Target, a HEPN domain-containing protein from Bacillota: MGEKNVLDPHRMFEQACAFSDCARCCEIEPNNIIEYRFKSHTVSGIVNSAFACEVFIKTLLVIRGVSVKEMRDKKVGGGHDLKKLWQLFKEKDYDTALLVGKKMQEIFNSDNKSMFDELLDSISNAFEYWRYIYEKDNGTININFLKFFRLLLREECCKQLYSKTWKEYVE

Starting minibinder, 82 residues: SMTKEEKLEELKENIKKIDDLAFELIDLFLDPDYDQNKDKIKEIREEMKENRKEVVKEFEKDDDPDVQEKLQEYNNQVLSLL

The predicted pose of the binder on its target:
């Protein structure tokens, strides 16, 4: 019985990249605005972007030896909660987590030491919330933070898996 | 004078321009040697700032609610990066 709880982080990365690509497609408006009668593409982009972030973080956790059982534990990894997953990653690789946070603060030109944590909180339930937005009165989200967190996570996964930037990997 | 459709298309083109600049910006931050990119990062942020000044000047007093909604979408995207 070869059913060990072993995940392949390369396959996880590829799947997360596919969700990231889908999110990007939803972010690009068509040149002919009349062809889009439905504004639901933004919601699809948010959902795909949040799920890509989740799988990218889980990829980093698997690289650090975190088991599927530990990631499924609702106390520490809990489904789709990006903040809980990020906290677990900080425990496994504090230096990388600090570097990512610092880069996000630089991208957003912020001196606020709490900015990253506050914005991460704001997107932490995006996958669950936005999939069911039709049941809600409204919703707001910092789309740029979610998008750039997604892209920075992709970059970090690519560096840890292949010692390459994303640009180098896809060329 | 521009039609409503032309105004919305121009705002859409500027949203795309800001999105393109934002992706160029993050690519520069992701470069391992981004200290060499500090001048380029500054140039991109100045281009965003100048683009916003022109767009706001052109549309801020337009009384069409659809134009104002699209202008708000534009501002939401660009201001977070300035």
């Amino acid at each position: 019985m070869g059913e060990k709880n072993v995940l392949d982080p390369h396959r996880m990365f590829e799947q997360a990249c596919a969700f990231s690509d889908c999110a990007r497609c939803c972010e690009i408006e068509p040149n002919n605005i009349i062809e889009y009668r439905f504004k639901s593409h933004t919601v699809s982009g948010i959902v795909n972007s949040a799920f890509a972030c989740e799988v990218f973080i889980k990829t980093l956790l698997v690289i650090r030896g975190v088991s599927v059982k530990e990631m499924r534990d609702k106390k520490v990894g809990g489904g789709h909660d990006l903040k809980k997953l990020w906290q677990l990653f900080k425990e496994k690789d504090y230096d990388t987590a600090l570097l990512v946070g610092k880069k996000m603060q630089e991208i957003f030109n912020s001196d606020n030491k709490s900015m990253f944590d506050e914005l991460l909180d704001s997107i932490s339930n995006a996958f669950e919330y936005w999939r069911y937005i039709y049941e809600k009165d409204n919703g707001t989200i910092n789309i740029n933070f979610l998008k750039f967190f997604r892209l920075l996570l992709r970059e970090e996964c690519c560096k840890q898996l292949y010692s390459k930037t994303w640009k180098e990997y896809v060329e | 004078s521009m039609t409503k459709e032309e105004k919305l298309e121009e705002l859409k083109e500027n949203i795309k321009k800001i999105d393109d600049l934002a992706f160029e910006l993050i690519d520069l931050f992701l470069d391992p040697d981004y200290d060499q990119n500090k001048d380029k990062i500054k140039e991109i942020r100045e281009e965003m700032k100048e683009n916003r000044k022109e767009v706001v000047k052109e549309f801020e007093k337009d009384d069409d609610p659809d134009v104002q909604e699209k202008l708000q979408e534009y501002n939401n995207q660009v201001l977070s990066l300035l």

The site was a largely helical surface on which target Ile107, Phe108, Phe148, Leu151 and Leu152 formed a hydrophobic patch, bordered by charged residues such as Arg24, Glu106, Lys147 and Glu155. Binder helix 1 lay across the patch, helix 2 met the edge around target Glu106, and the end of helix 3 reached target Phe108 and Asn144. All structures and outcomes were computed, and none was tested by experiment. Each step was compared with the baseline, the best design up to that point.

In step 1, E9Q+L30A increased predicted affinity sharply and became the baseline. Binder position 9 had no persistent contact as either Glu or Gln. Further along helix 1, Leu30 had rested against target Leu152 and Glu155, whereas Ala30 met Glu155 and Thr165. Binder Ile26 lost touch with target Ile107, and binder Pro32 with target Thr165. The smaller side chain may have let the helix settle differently, although this step did not separate the substitutions.

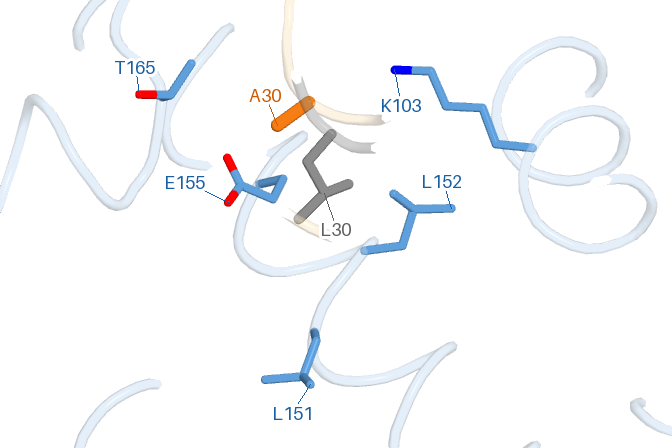
L30A is shown with the old side chain in gray, the new one in orange, and target residues including Leu152, Glu155 and Thr165 in blue. Throughout, dashed lines are the polar contacts of just the one model drawn; the discussion ignores those that don't recur across predictions.

Step 2, S80D, increased predicted affinity and was carried forward. Like the serine, Asp80 in helix 3 touched target Phe108 and hydrogen-bonded to Asn144. Binder Asn76 gained a backbone hydrogen bond with that same asparagine, and binder Leu81 reached target Ile107, suggesting a closer fit for the end of the helix.

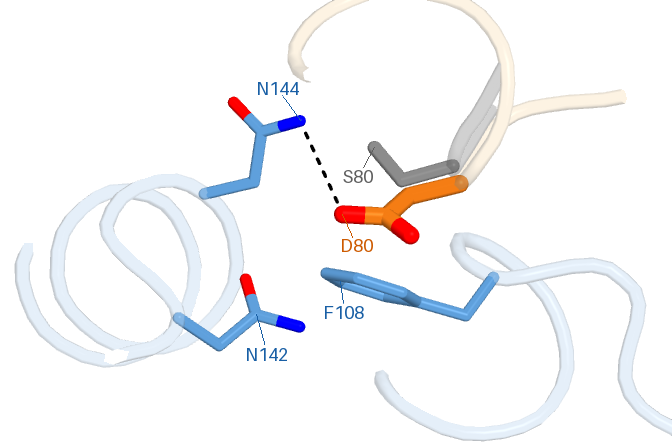
S80D is shown with target Phe108, Asn142 and Asn144.

With E5Q in step 3, predicted affinity was essentially unchanged, and the baseline stood. Neither side chain at this early helix 1 position engaged the target consistently.

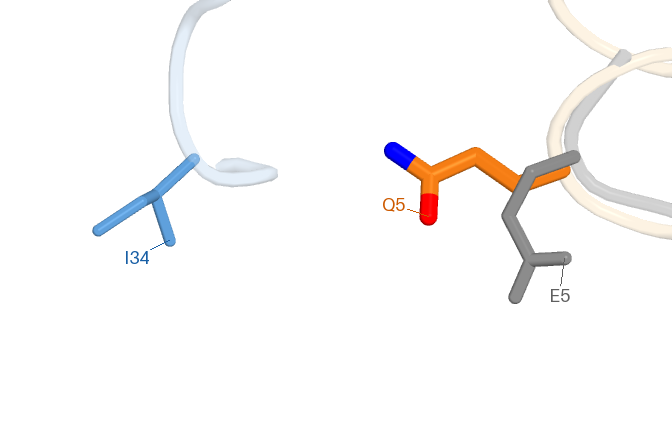
E5Q is shown with target Ile34.

Step 4, K16I, also left predicted affinity about level and was not adopted. Neither Lys16 nor Ile16 in helix 1 held a lasting contact. Binder Glu73 no longer lay near the similarly charged target Glu29, with no evident benefit.

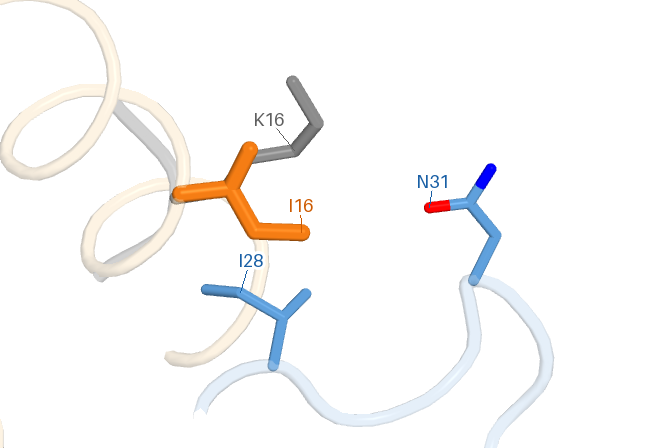
K16I is shown with target Ile28 and Asn31.

E5M, in step 5, made no appreciable difference to predicted affinity and was set aside. The hydrophobic methionine found no regular partner on the target, just as the polar residues had not.

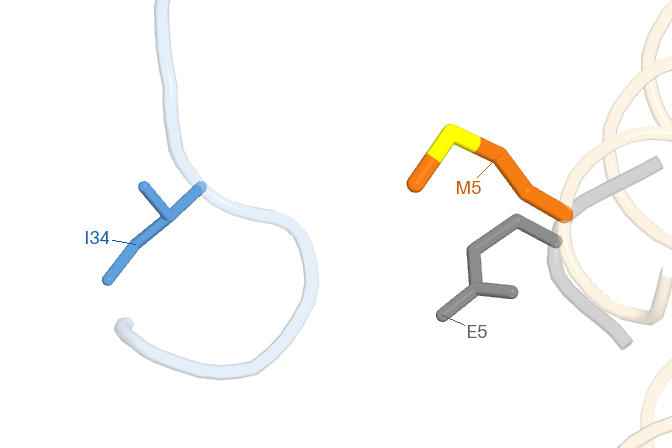
E5M is shown with target Ile34.

In step 6, L8K+A30E decreased predicted affinity, and both were dropped. Binder position 8 remained out of contact. Glu30 formed salt bridges with target Lys103 and Lys159 but placed its negative charge beside Glu155. Binder Phe29 and Tyr34 lost their hold on target Lys103, while Tyr34 gained a hydrogen bond to target Glu106. Repulsion and added bulk may have outweighed the new bonds, though L8K could also have contributed by weakening the binder's fold.

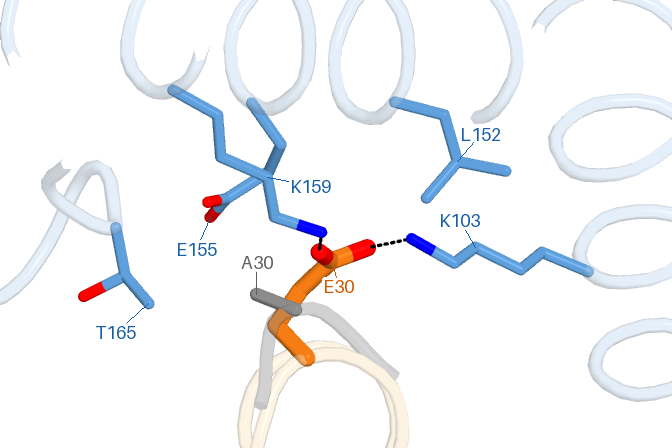
A30E is shown with target Lys103, Glu155 and Lys159.

Predicted affinity decreased with D19S in step 7, so the aspartate stayed. From the middle of helix 1, Asp19 had formed salt bridges with target Arg24 and Lys147, whereas the short, neutral serine only grazed Lys147. This basic pair appeared to need an acidic partner.

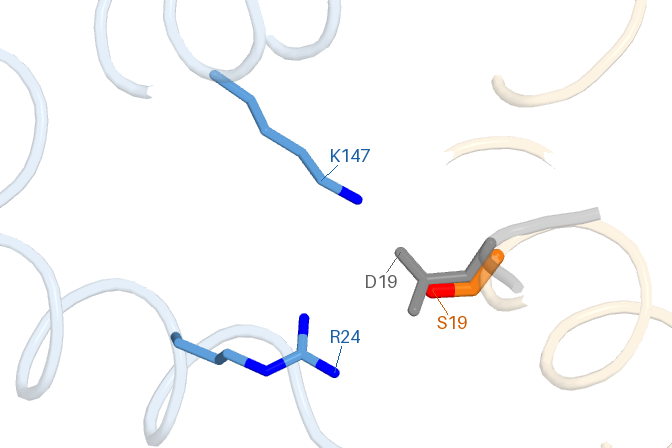
D19S is shown with target Arg24 and Lys147.

Step 8, F29K, produced a large decrease in predicted affinity and was rejected. Phe29, near the end of helix 1, had lain against target Lys103, Glu106 and Ile107, with a backbone hydrogen bond to Lys103. Lys29 still reached Ile107 and made a salt bridge with Glu106, but lost Lys103. The charge pair was probably a poor replacement for the ring's broad nonpolar surface.

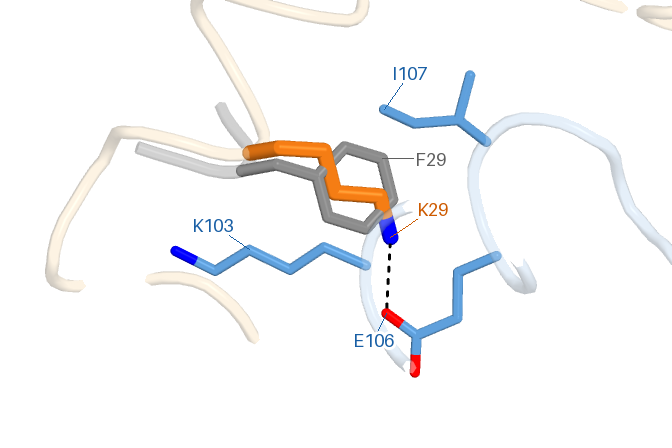
F29K is shown with target Lys103, Glu106 and Ile107.

R45Y decreased predicted affinity in step 9 and was not kept. Arg45 in helix 2 had hydrogen-bonded to the backbone of target Glu106 and Ile107 and touched Asn109, and tyrosine preserved these interactions. However, binder Leu81 lost target Ile107, and the backbone hydrogen bond between binder Leu82 and target Asn109 disappeared. The rigid ring may have disturbed the binder's C-terminus, and a neutral hydroxyl may suit backbone carbonyls less well than arginine's positive charge.

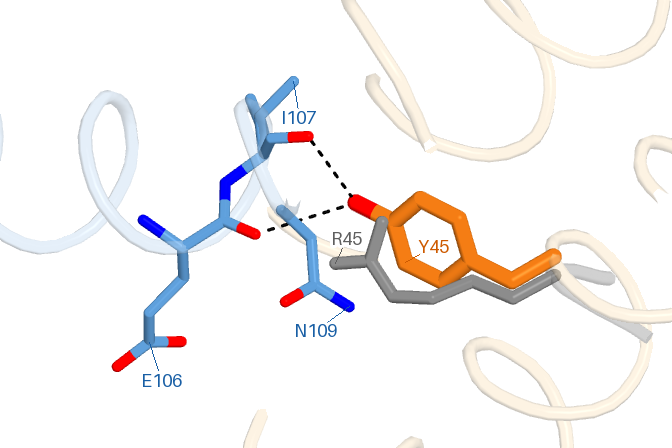
R45Y is shown with target Glu106, Ile107 and Asn109.

Step 10 combined K12A+I26V, and predicted affinity decreased, leaving the baseline in place. Binder Lys12 had touched target Glu29 and hydrogen-bonded to the backbone of Pro30, while Ala12 merely brushed Glu29. On the hydrophobic patch, binder Val26 kept target Phe148 and Leu151 but lost the contact that Ile26 had made with Leu152. Either shortened side chain could have been responsible.

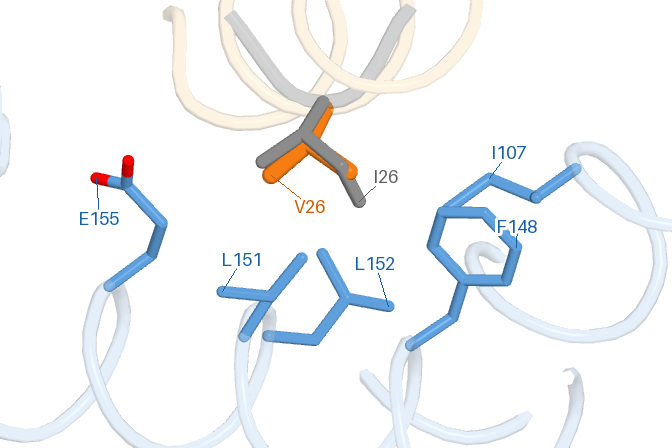
I26V is shown with target Phe148, Leu151 and Leu152.

In step 11, R45E decreased predicted affinity steeply and was discarded. Glu45 lost the arginine's contacts altogether, and a new salt bridge between binder Lys38 and target Glu106 did not compensate. A carboxylate cannot donate hydrogen bonds to backbone carbonyls, which plausibly explained why it fared worse than tyrosine.

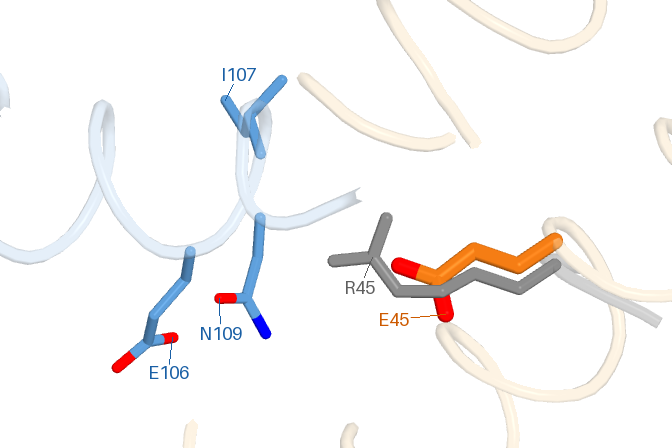
R45E is shown with target Glu106, Ile107 and Asn109.

A22H, in step 12, brought a large increase in predicted affinity and set a new baseline. Ala22 in helix 1 had touched only target Phe148; His22 kept that contact and added a hydrogen bond to Lys147. Binder Asp19 also reached target Ile28, and binder Leu81 met target Phe108. A ring with polar nitrogens seemed well suited to this boundary between aromatic and charged surface.

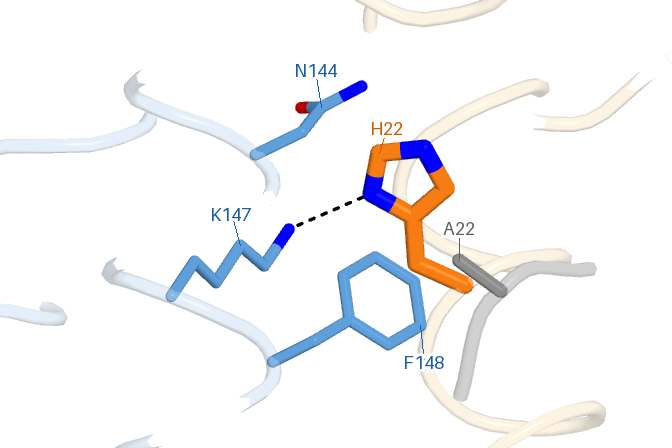
A22H is shown with target Asn144, Lys147 and Phe148.

Predicted affinity decreased sharply with I26D in step 13, and isoleucine was retained. Binder Ile26 had nestled among target Phe148, Leu151 and Leu152, but the variant could not be placed reliably on the target. The likely cause was the cost of burying a charge in the hydrophobic patch.

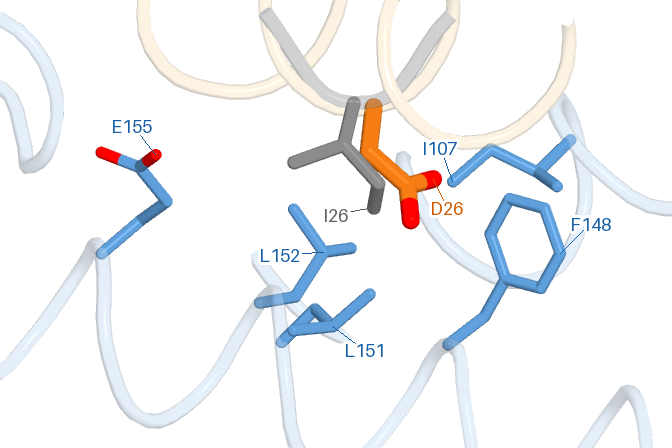
I26D is shown, laid onto the earlier design's pose, with target Phe148, Leu151 and Leu152.

Step 14, K12A alone, had little effect on predicted affinity, and the baseline held. Binder Lys12 had touched target Glu29 and Asn31 and hydrogen-bonded to the backbone of Pro30, Asn31 and Asn32, all of which alanine gave up. These loop contacts appeared dispensable, pointing to I26V as the likelier cause of the decrease in step 10, although the baseline had since changed.

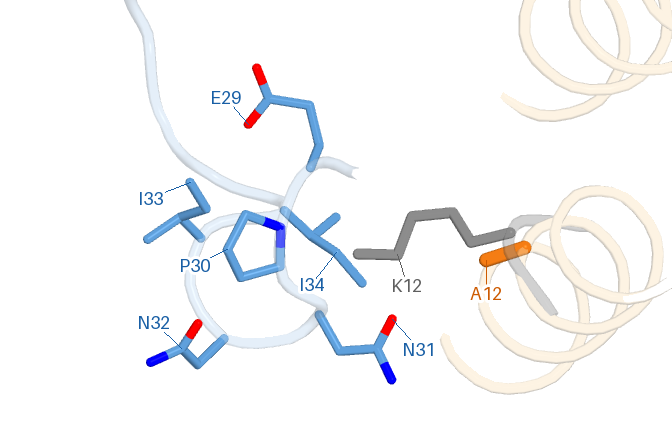
K12A is shown with the target loop from Glu29 to Ile34.

K70L left predicted affinity much the same in step 15 and was not carried forward. Lys70 in helix 3 had formed a salt bridge with target Glu29, and leucine made no lasting contact. Binder Glu73 also ceased to lie near that glutamate, so lost attraction and relieved repulsion may have offset each other.

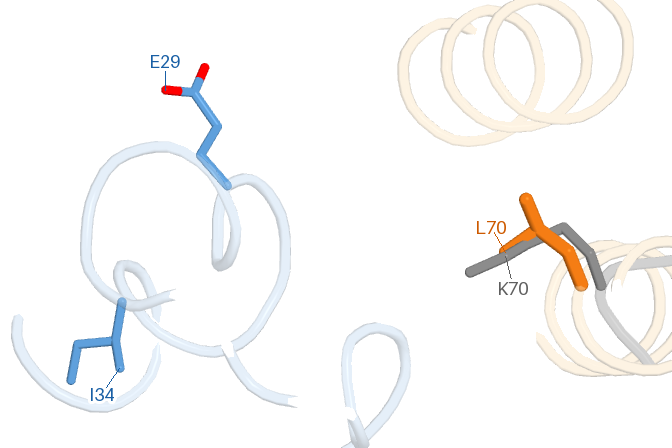
K70L is shown with target Glu29 and Ile34.

In step 16, the reversion Q9E kept predicted affinity roughly constant, and Gln9 remained. Both side chains only skimmed target Asn31. This suggested that L30A had supplied the gain in step 1.

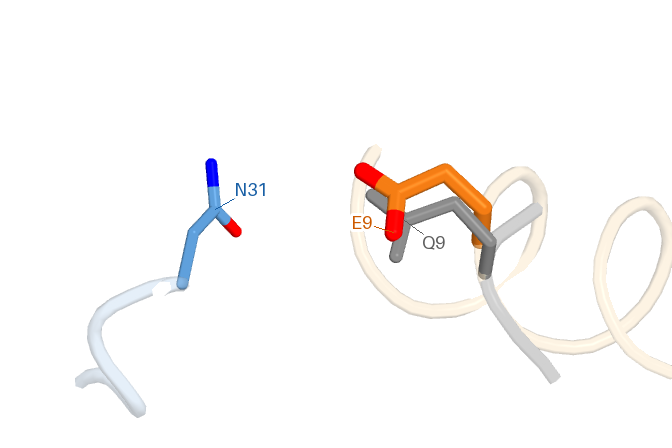
Q9E is shown with target Asn31.

The best design was that of step 12, carrying E9Q+A22H+L30A+S80D. Its predicted affinity was far higher than that of the starting design, and its interface was modelled with confidence.

Final sequence: SMTKEEKLQELKENIKKIDDLHFELIDLFADPDYDQNKDKIKEIREEMKENRKEVVKEFEKDDDPDVQEKLQEYNNQVLDLL

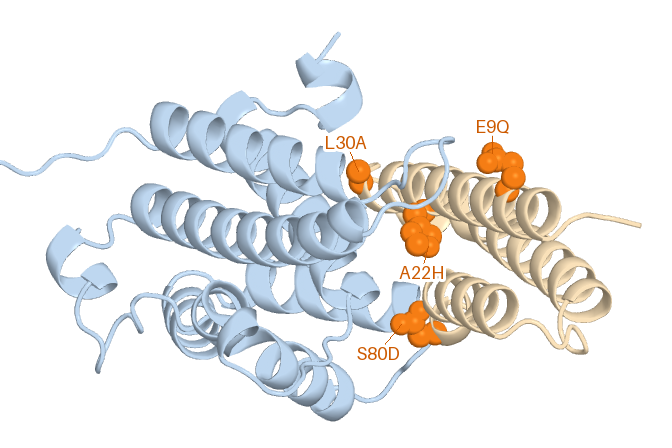
The final complex is shown with the target in pale blue, the binder in pale orange, and the side chains that differ from the start as orange spheres.

Overall, the predictions favored a hydrophobic center with well-matched polar edges. The center called for binder Ile26 against target Phe148, Leu151 and Leu152, and an aromatic ring at binder position 29 against target Lys103 and Ile107. Binder Phe23 and Leu81 also covered the patch but were never varied. At the edges, the preferred binder residues were an acidic Asp19 facing target Arg24 and Lys147, His22 spanning target Lys147 and Phe148, Arg45 donating hydrogen bonds to the target backbone at Glu106 and Ile107, and Asp80 beside target Asn144. A small side chain appeared best at binder position 30, while positions 5, 9, 12, 16 and 70 tolerated the substitutions tried individually. The predictions argued against charge at binder positions 26 and 29, loss of the acid at 19, replacement of Arg45, especially by an acid, and, less certainly, a shorter side chain at 26 or a glutamate at 30.